# Reshaping a minibinder on the loops of an ATPase

The surface covered by the binder was made mostly of loops, with a little adjoining strand, and mixed aromatic side chains with charged ones. It belonged to an ATPase, and the binder was a helical miniprotein of 93 residues.

Target sequence: MSLTTGPIENVGNQPANANKVRVKILNRTAGPLTGVARVFRLDGSLVLIEQVNFNVNSNASTFATLSLVHPAFGQAFEYEVQIVPNQPGGLYSVYGLTAESVIITAQRVVNSELTQFL

Starting binder sequence: FSRRERRVLRRVYRELQRLYRRYGERRGREAVEEFARRYGLSEDEARLLYAAFRQARNFREFLRALRENLRRAREEGDGVSWAEVYRKLRRNS

A model of the two together, with the target as the first chain:
Amino acid sequence: MSLTTGPIENVGNQPANANKVRVKILNRTAGPLTGVARVFRLDGSLVLIEQVNFNVNSNASTFATLSLVHPAFGQAFEYEVQIVPNQPGGLYSVYGLTAESVIITAQRVVNSELTQFL
Amino acid sequence: FSRRERRVLRRVYRELQRLYRRYGERRGREAVEEFARRYGLSEDEARLLYAAFRQARNFREFLRALRENLRRAREEGDGVSWAEVYRKLRRNS
């Protein structure tokens, strides 16, 4: 069961636009929770910026930080975050962050806002 | 880059400086849209040049960053051709 934020606008934000995203991962299940988080640039050709694996023990939490800066195209003006877990039951949230790790409130996606896609 | 290419890119660099001063970091999309329109560039082509500009503190760094961005785009098969970009930049300079 794969999840997406859908498209997120990354211009005009205070104090700055997002330079990275933080994916929060909470495992309330009895077994391990593993998977991949991905960030795509959407302002132009659709390309992967970064992906990271996660592995979270039962009844634990972690986070992953992914860059919004493509090595050739720069900071994405529009992006998507995908979360692709290997087991059911994970809980997730996404935060757009400035380079200084300041949370951009307009770029917060809580668990109920994530959309299943396949 | 050749001497002729550098002359065109110096003009492009000055235009990117003008756009950045007008729009600022937060309105980078508007700067890139105007830049792309002026030079007849695709969105990817304009973004590649703009990214090189943002990585650089001066013209020499701009040329270095542009070369690196072109290399990285080619390795990923993203379809950006310097020959095509240069032709567009020269034609509209």

All structures and effects on binding described here were computed, and none was measured in an experiment. Each design was made from, and compared with, the best one so far, called the template.

## R26G

The predicted effect of R26G was negative. In a binder loop, Arg26 had hydrogen-bonded to target Gln14 and rested against Ala16. Glycine kept the backbone hydrogen bond to target Gly12 but lost those other contacts, and may also have loosened the loop.

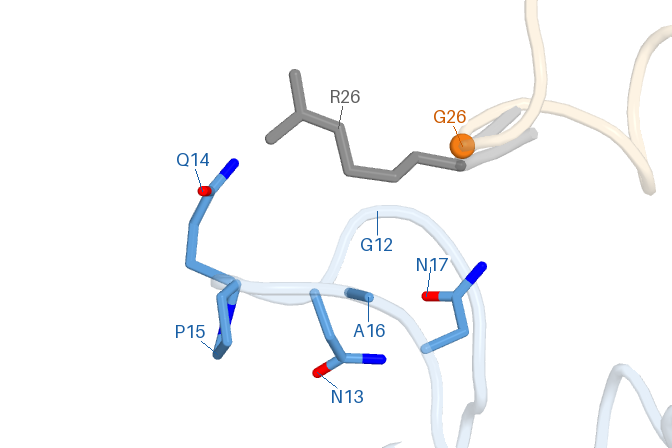
R26G beside target Gly12, Gln14 and Ala16, with the old side chain in gray, the new residue in orange and the target in blue. Only one of the repeated predictions is pictured each time, with dashes for its possible hydrogen bonds; the text follows the consensus of the predictions, so the two can differ.

## E25H + R26L + D44W

Computed binding fell sharply with E25H + R26L + D44W, and no reliable pose emerged. Binder Glu25 had only grazed target Asn17, but Asp44, in helix 3, had formed a salt bridge with target Arg41 and hydrogen bonds with Ser45. Tryptophan could not reproduce that arrangement, nor could leucine supply the side-chain hydrogen bonding of Arg26. Either loss might have contributed.

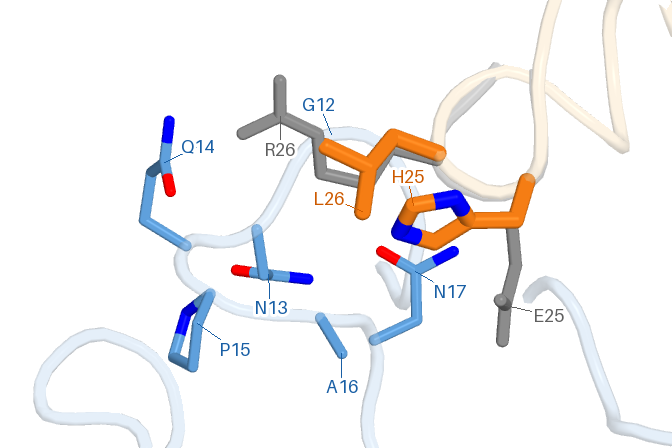
R26L and E25H laid onto the template's pose, near target Gly12 to Asn17.

## R26Y + A51V + E76D

R26Y + A51V + E76D gave a much poorer predicted binder, with no dependable placement on the target. Besides replacing Arg26, it added bulk where binder Ala51 met target Phe73 and shortened Glu76, which had hydrogen-bonded to target His70. The three effects could not be separated.

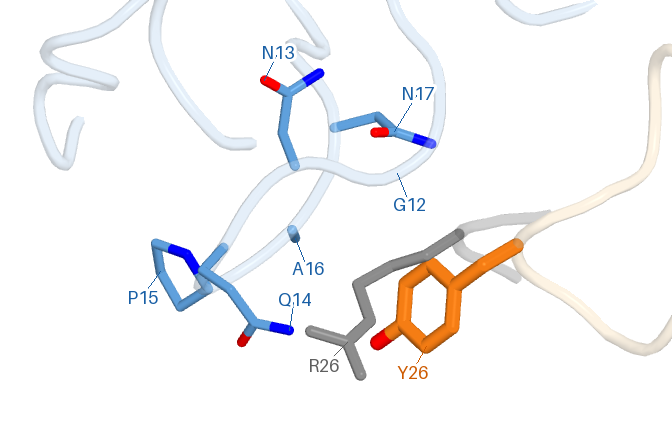
R26Y beside target Gly12, Gln14 and Ala16.

## N69D

On its own, N69D was predicted to be strongly deleterious, leaving the binding mode uncertain. Asn69, in the binder's helix 4, had lain against target Ala72. Aspartate is almost the same shape, so the likely problem was a negative charge next to a nonpolar surface, or the loss of the amide's hydrogen-bond donor.

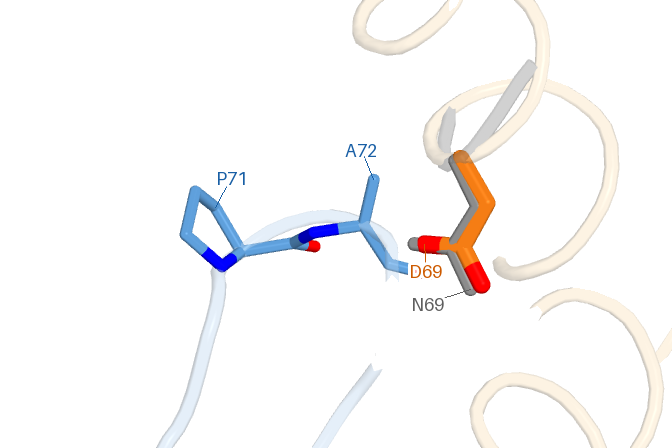
N69D laid onto the template's pose, next to target Pro71 and Ala72.

## E33R + L48V

Computed binding went up with E33R + L48V, and this design became the template. Position 33, in helix 2, made no persistent target contact before or after. Val48, in helix 3, packed against target Phe73 as leucine had, while binder Glu43 drew away from target Gly44. These contacts did not explain the gain, and neither substitution could be credited alone.

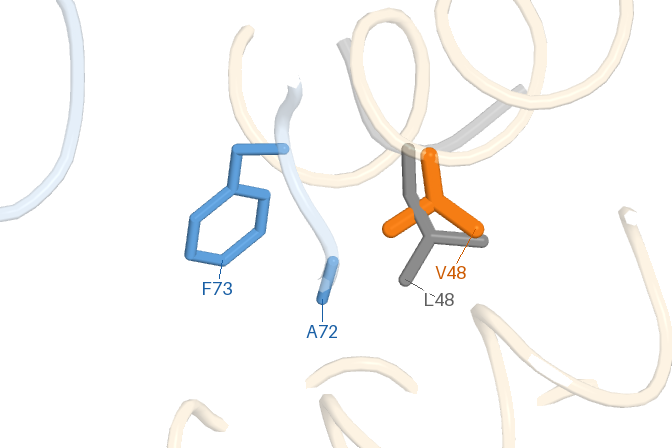
L48V beside target Ala72 and Phe73.

## E43V + Y50Q + E76R

E43V + Y50Q + E76R was expected to hurt badly, and the complex could not be modelled with confidence. Binder Glu43 had only skimmed the target around Asp43, and Tyr50 had brushed target Phe77. Arginine at 76 reversed the charge of the residue bonded to target His70. That may have mattered, as may the lost ring at 50, but the cause remained unresolved.

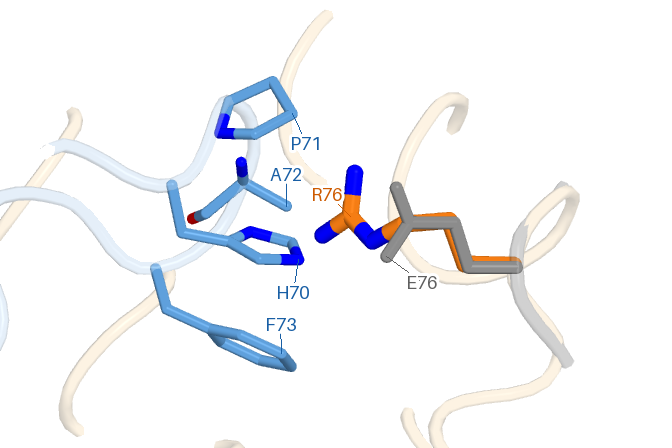
E76R laid onto the template's pose, near target His70 to Phe73.

## E25D + R47W

The predicted effect of E25D + R47W was strongly negative, with no trustworthy pose. Binder Glu25 had reached target Asn17 through a backbone hydrogen bond, which aspartate could in principle keep. Arg47, in helix 3, had formed a salt bridge with target Asp43, bonded to the backbone of Phe73 and Gln75, and packed against Phe73 and Phe77. A rigid indole may have fitted poorly where a flexible chain had lain.

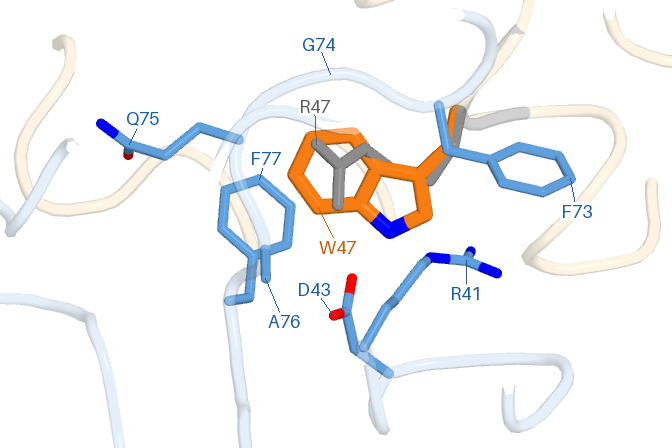
R47W laid onto the template's pose, among target Arg41, Asp43, Phe73 and Phe77.

## R29N + R47Y + A73M

With R29N + R47Y + A73M, computed binding dropped steeply and the pose became unreliable. Arg29, in helix 2, had paired with target Glu9 and Glu78 while lying against Val11 and Phe77. Asparagine lacked both the reach and the charge for that role. The design also put a ring at 47 and enlarged binder Ala73, which had scarcely met target Ala72, so the blame could not be assigned.

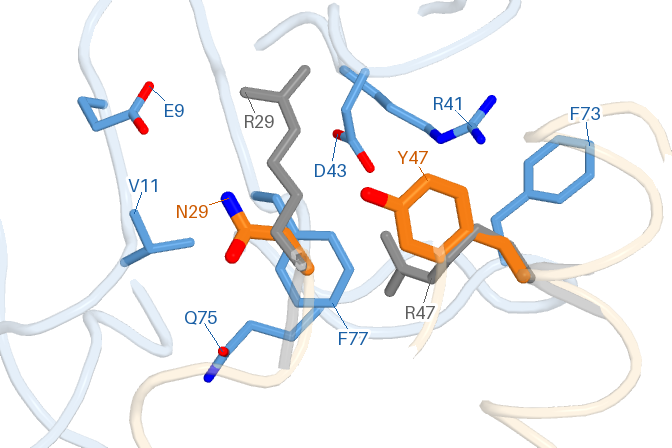
R47Y and R29N laid onto the template's pose, near target Glu9, Val11, Asp43, Phe73 and Phe77.

## D78L

D78L was predicted to be beneficial and was carried into the template. Asp78, in the binder loop after helix 4, had pressed a carboxylate toward the ring of target Phe73. Leucine kept the contact with a nonpolar side chain, probably a better partner because it is much easier to remove from water. Binder Arg29 also gained a contact with target Asp43.

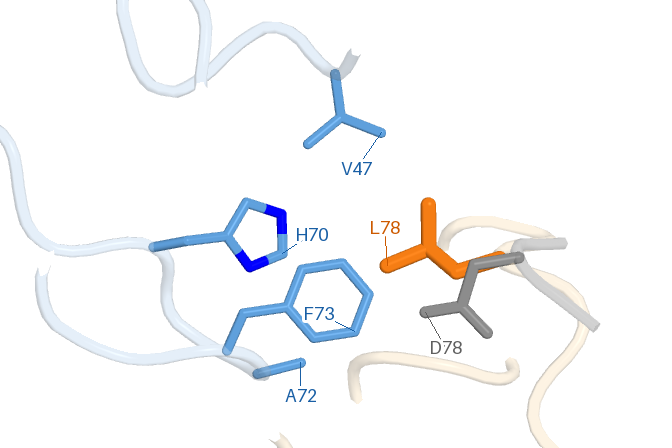
D78L near target Val47, His70, Ala72 and Phe73.

## E25R + R47E

A far poorer predicted binder resulted from E25R + R47E, for which no convincing pose was found. Both charges were reversed, though binder Glu25 had been only lightly engaged with target Asn17. Glutamate at 47 would have faced target Asp43, plausibly turning attraction into repulsion despite the nearby target Arg41.

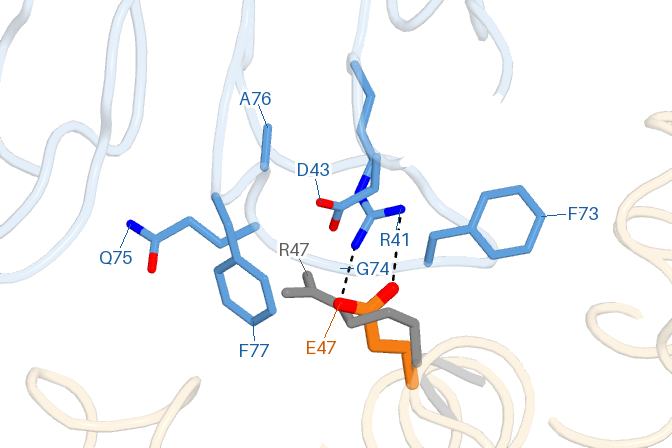
R47E among target Arg41, Asp43, Phe73 and Phe77.

## R47Q

R47Q was predicted to be neutral, so the template stayed unchanged. Glutamine gave up the salt bridge to target Asp43, the backbone bonds to Phe73 and Gln75, and the contact with Phe77. In return it hydrogen-bonded to both Arg41 and Asp43, still touched Phe73, and no longer put a positive charge beside Arg41. Elsewhere, binder Arg26 met target Asn13, Leu78 met target Val47, and Ala51 left Phe73. Gains and losses seemed to cancel.

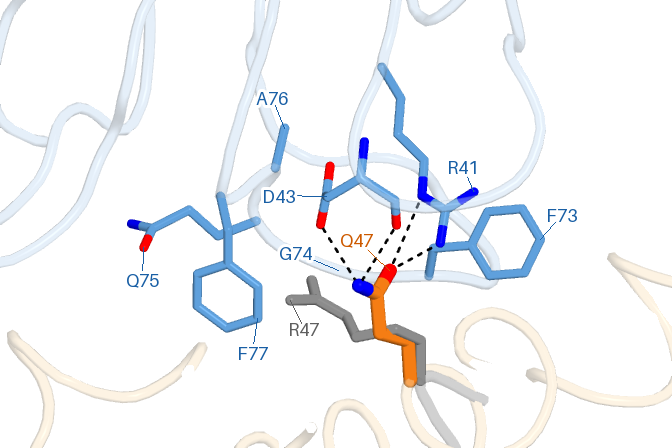
R47Q beside target Arg41, Asp43, Phe73 and Phe77.

## E43H + A51S

Computed binding hardly moved with E43H + A51S, and neither substitution was kept. Binder Glu43 had sat near the like charge of target Asp43, whereas histidine hydrogen-bonded to that residue and packed against it and Phe77. Ser51 touched target Phe73 as alanine had, and binder Arg29 lost its contact with Asp43. A polar hydroxyl beside the ring may have offset any benefit at 43.

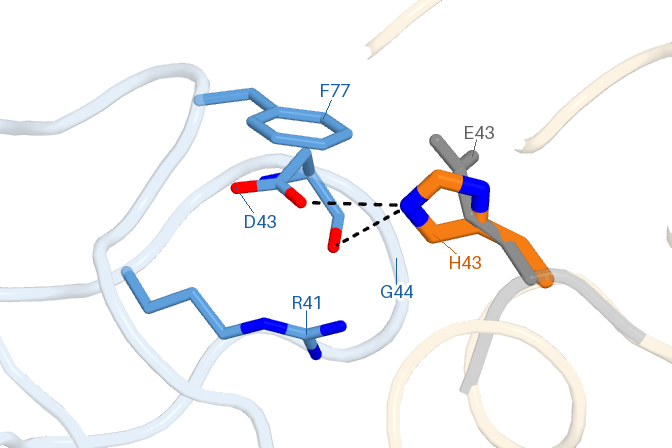
E43H near target Arg41, Asp43, Gly44 and Phe77.

## E43N + D44F + A73I

E43N + D44F + A73I was expected to hurt severely and yielded no credible pose. Asparagine removed the binder's charge next to target Asp43, and isoleucine enlarged a residue at the edge of target Ala72. Phenylalanine at 44 was the likeliest culprit, since it could not bond to target Arg41 and Ser45 as aspartate had, but it was not tested alone.

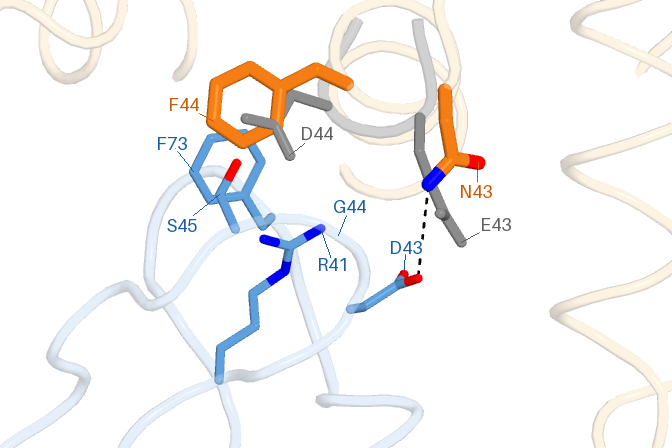
D44F and E43N near target Arg41, Asp43, Ser45 and Phe73.

## D44E

Computed binding went down a long way with D44E. Glutamate retained the salt bridge to target Arg41, the side-chain hydrogen bond to Ser45 and the packing against Phe73, but lost the bond to the Ser45 backbone. Binder Arg29 also shifted, bonding to the backbone of target Phe77 while losing its Glu78 salt bridge and Asp43 contact. One extra methylene apparently disturbed a closely fitted site, so the same charge was not enough.

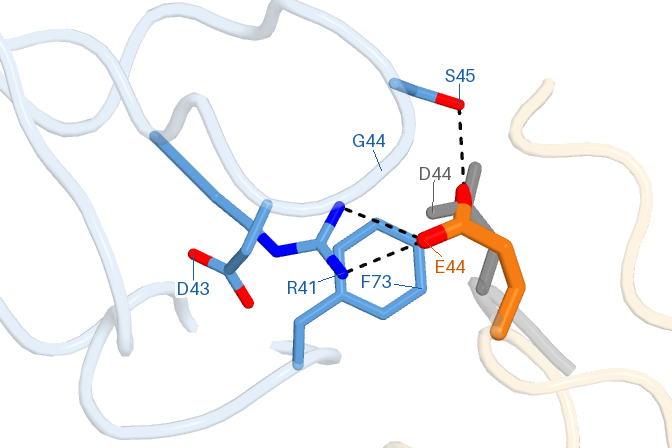
D44E beside target Arg41, Ser45 and Phe73.

## E43I + R47Q + R72Y

The predicted effect of E43I + R47Q + R72Y was positive, making this design the template. Ile43 replaced the repulsion from target Asp43 with packing against Asp43 and Gly44. Gln47 hydrogen-bonded to target Arg41 and Asp43 and lay against Phe73 and Phe77. In helix 4, Tyr72 spread over target His70, Pro71 and Ala72, where arginine had touched only Pro71.

Binder Arg33 also gained a salt bridge to target Glu78. The hydrogen bonds from Arg26 to target Gln14 and from Glu76 to target His70 disappeared, as did the contact between Arg29 and target Asp43. Because R47Q alone had been neutral, the gain probably involved the other substitutions, singly or in concert with it.

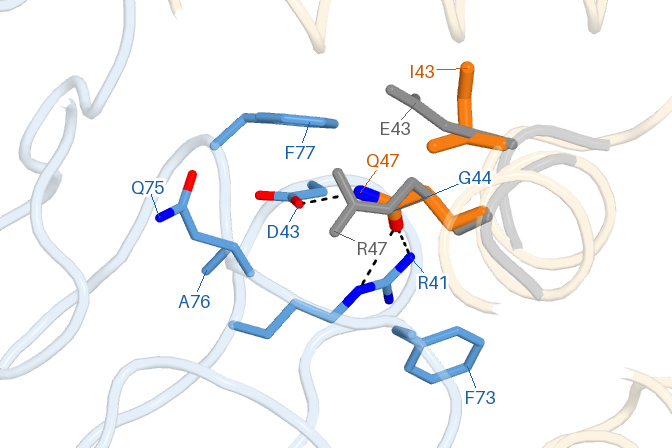
R47Q and E43I among target Arg41, Asp43, Gly44, Phe73 and Phe77.

## Q47M

Q47M left computed binding about level and was not adopted. Methionine lost the hydrogen bonds to target Arg41 and Asp43 but preserved the packing against Asp43, Phe73 and Phe77. This suggested that filling the space with a flexible, unbranched chain mattered more than those particular bonds.

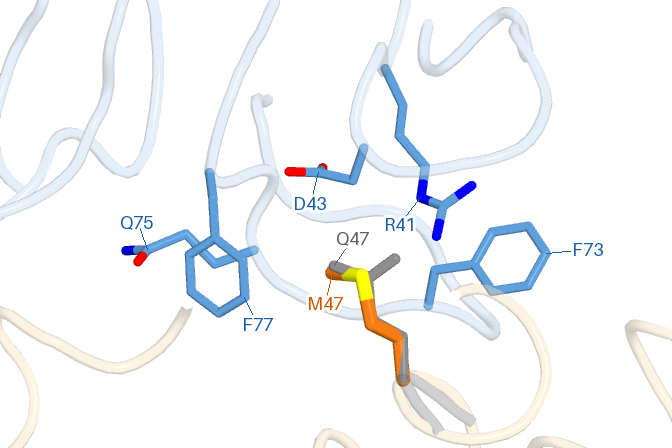
Q47M beside target Arg41, Asp43, Phe73 and Phe77.

## I43V + D44I + L78V

I43V + D44I + L78V was predicted to be highly deleterious, with no well-defined pose. The valines shortened binder side chains that had rested on target Asp43 and Gly44 and on Phe73. Isoleucine at 44 removed the polar partner of target Arg41 and Ser45, a plausible main cause given that site's sensitivity to even glutamate.

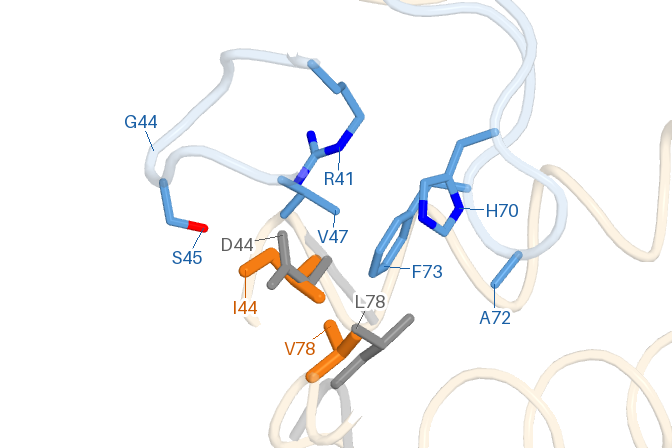
D44I and L78V laid onto the template's pose, near target Arg41, Ser45, Val47 and Phe73.

## Y72F

The predicted effect of Y72F was negligible, and the template kept tyrosine. Phenylalanine covered target His70, Pro71 and Ala72 just as tyrosine had, implying that the ring made the contact and the hydroxyl added little.

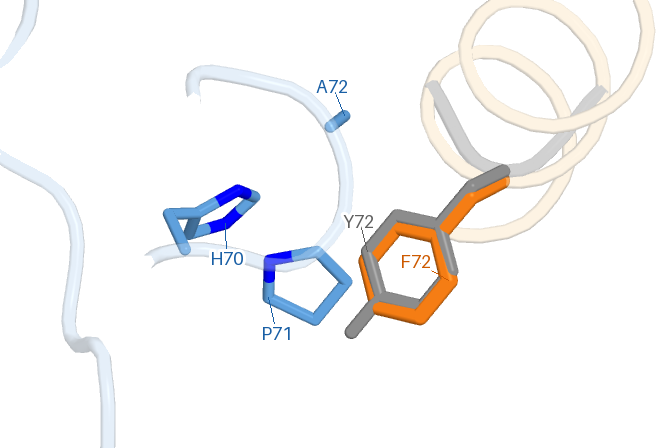
Y72F against target His70, Pro71 and Ala72.

## The resulting binder and what the target favored

The best design carried E33R + E43I + R47Q + L48V + R72Y + D78L. It was a far better predicted binder than the starting protein, with a confidently modelled interface.

Final binder sequence: FSRRERRVLRRVYRELQRLYRRYGERRGREAVREFARRYGLSIDEAQVLYAAFRQARNFREFLRALRENLRYAREEGLGVSWAEVYRKLRRNS

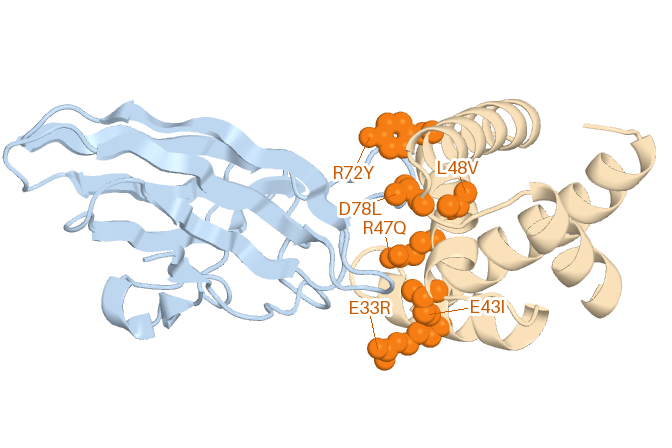
The whole final complex, with the target in pale blue, the binder in pale orange and the substituted side chains as orange spheres.

The predictions favored nonpolar cover for the target's aromatic rings. Binder Val48, Ala51 and Leu78 surrounded target Phe73, while Val32 and Tyr50 met Phe77. Leucine in place of aspartate at 78 was the one gain traced to a single substitution. An aromatic ring at binder position 72, tyrosine or phenylalanine, suited the target stretch from His70 to Ala72.

Around this packing, the models favored keeping specific polar residues on the binder: aspartate at 44 for target Arg41 and Ser45, arginine at 26 along the Gly12 loop, and asparagine at 69 against Ala72. Arg29 and Arg33 complemented the acidic patch of target Glu9 and Glu78, although neither was tested alone. Position 47 accepted arginine, glutamine or methionine, all long and flexible, and the best design placed uncharged isoleucine at 43 beside target Asp43.

The predictions argued most directly against lengthening binder Asp44, putting a negative charge at 69 or stripping the side chain from 26. Hydrophobic residues at 44, and rings or glutamate at 47, also looked worth avoiding, though they appeared only alongside other substitutions.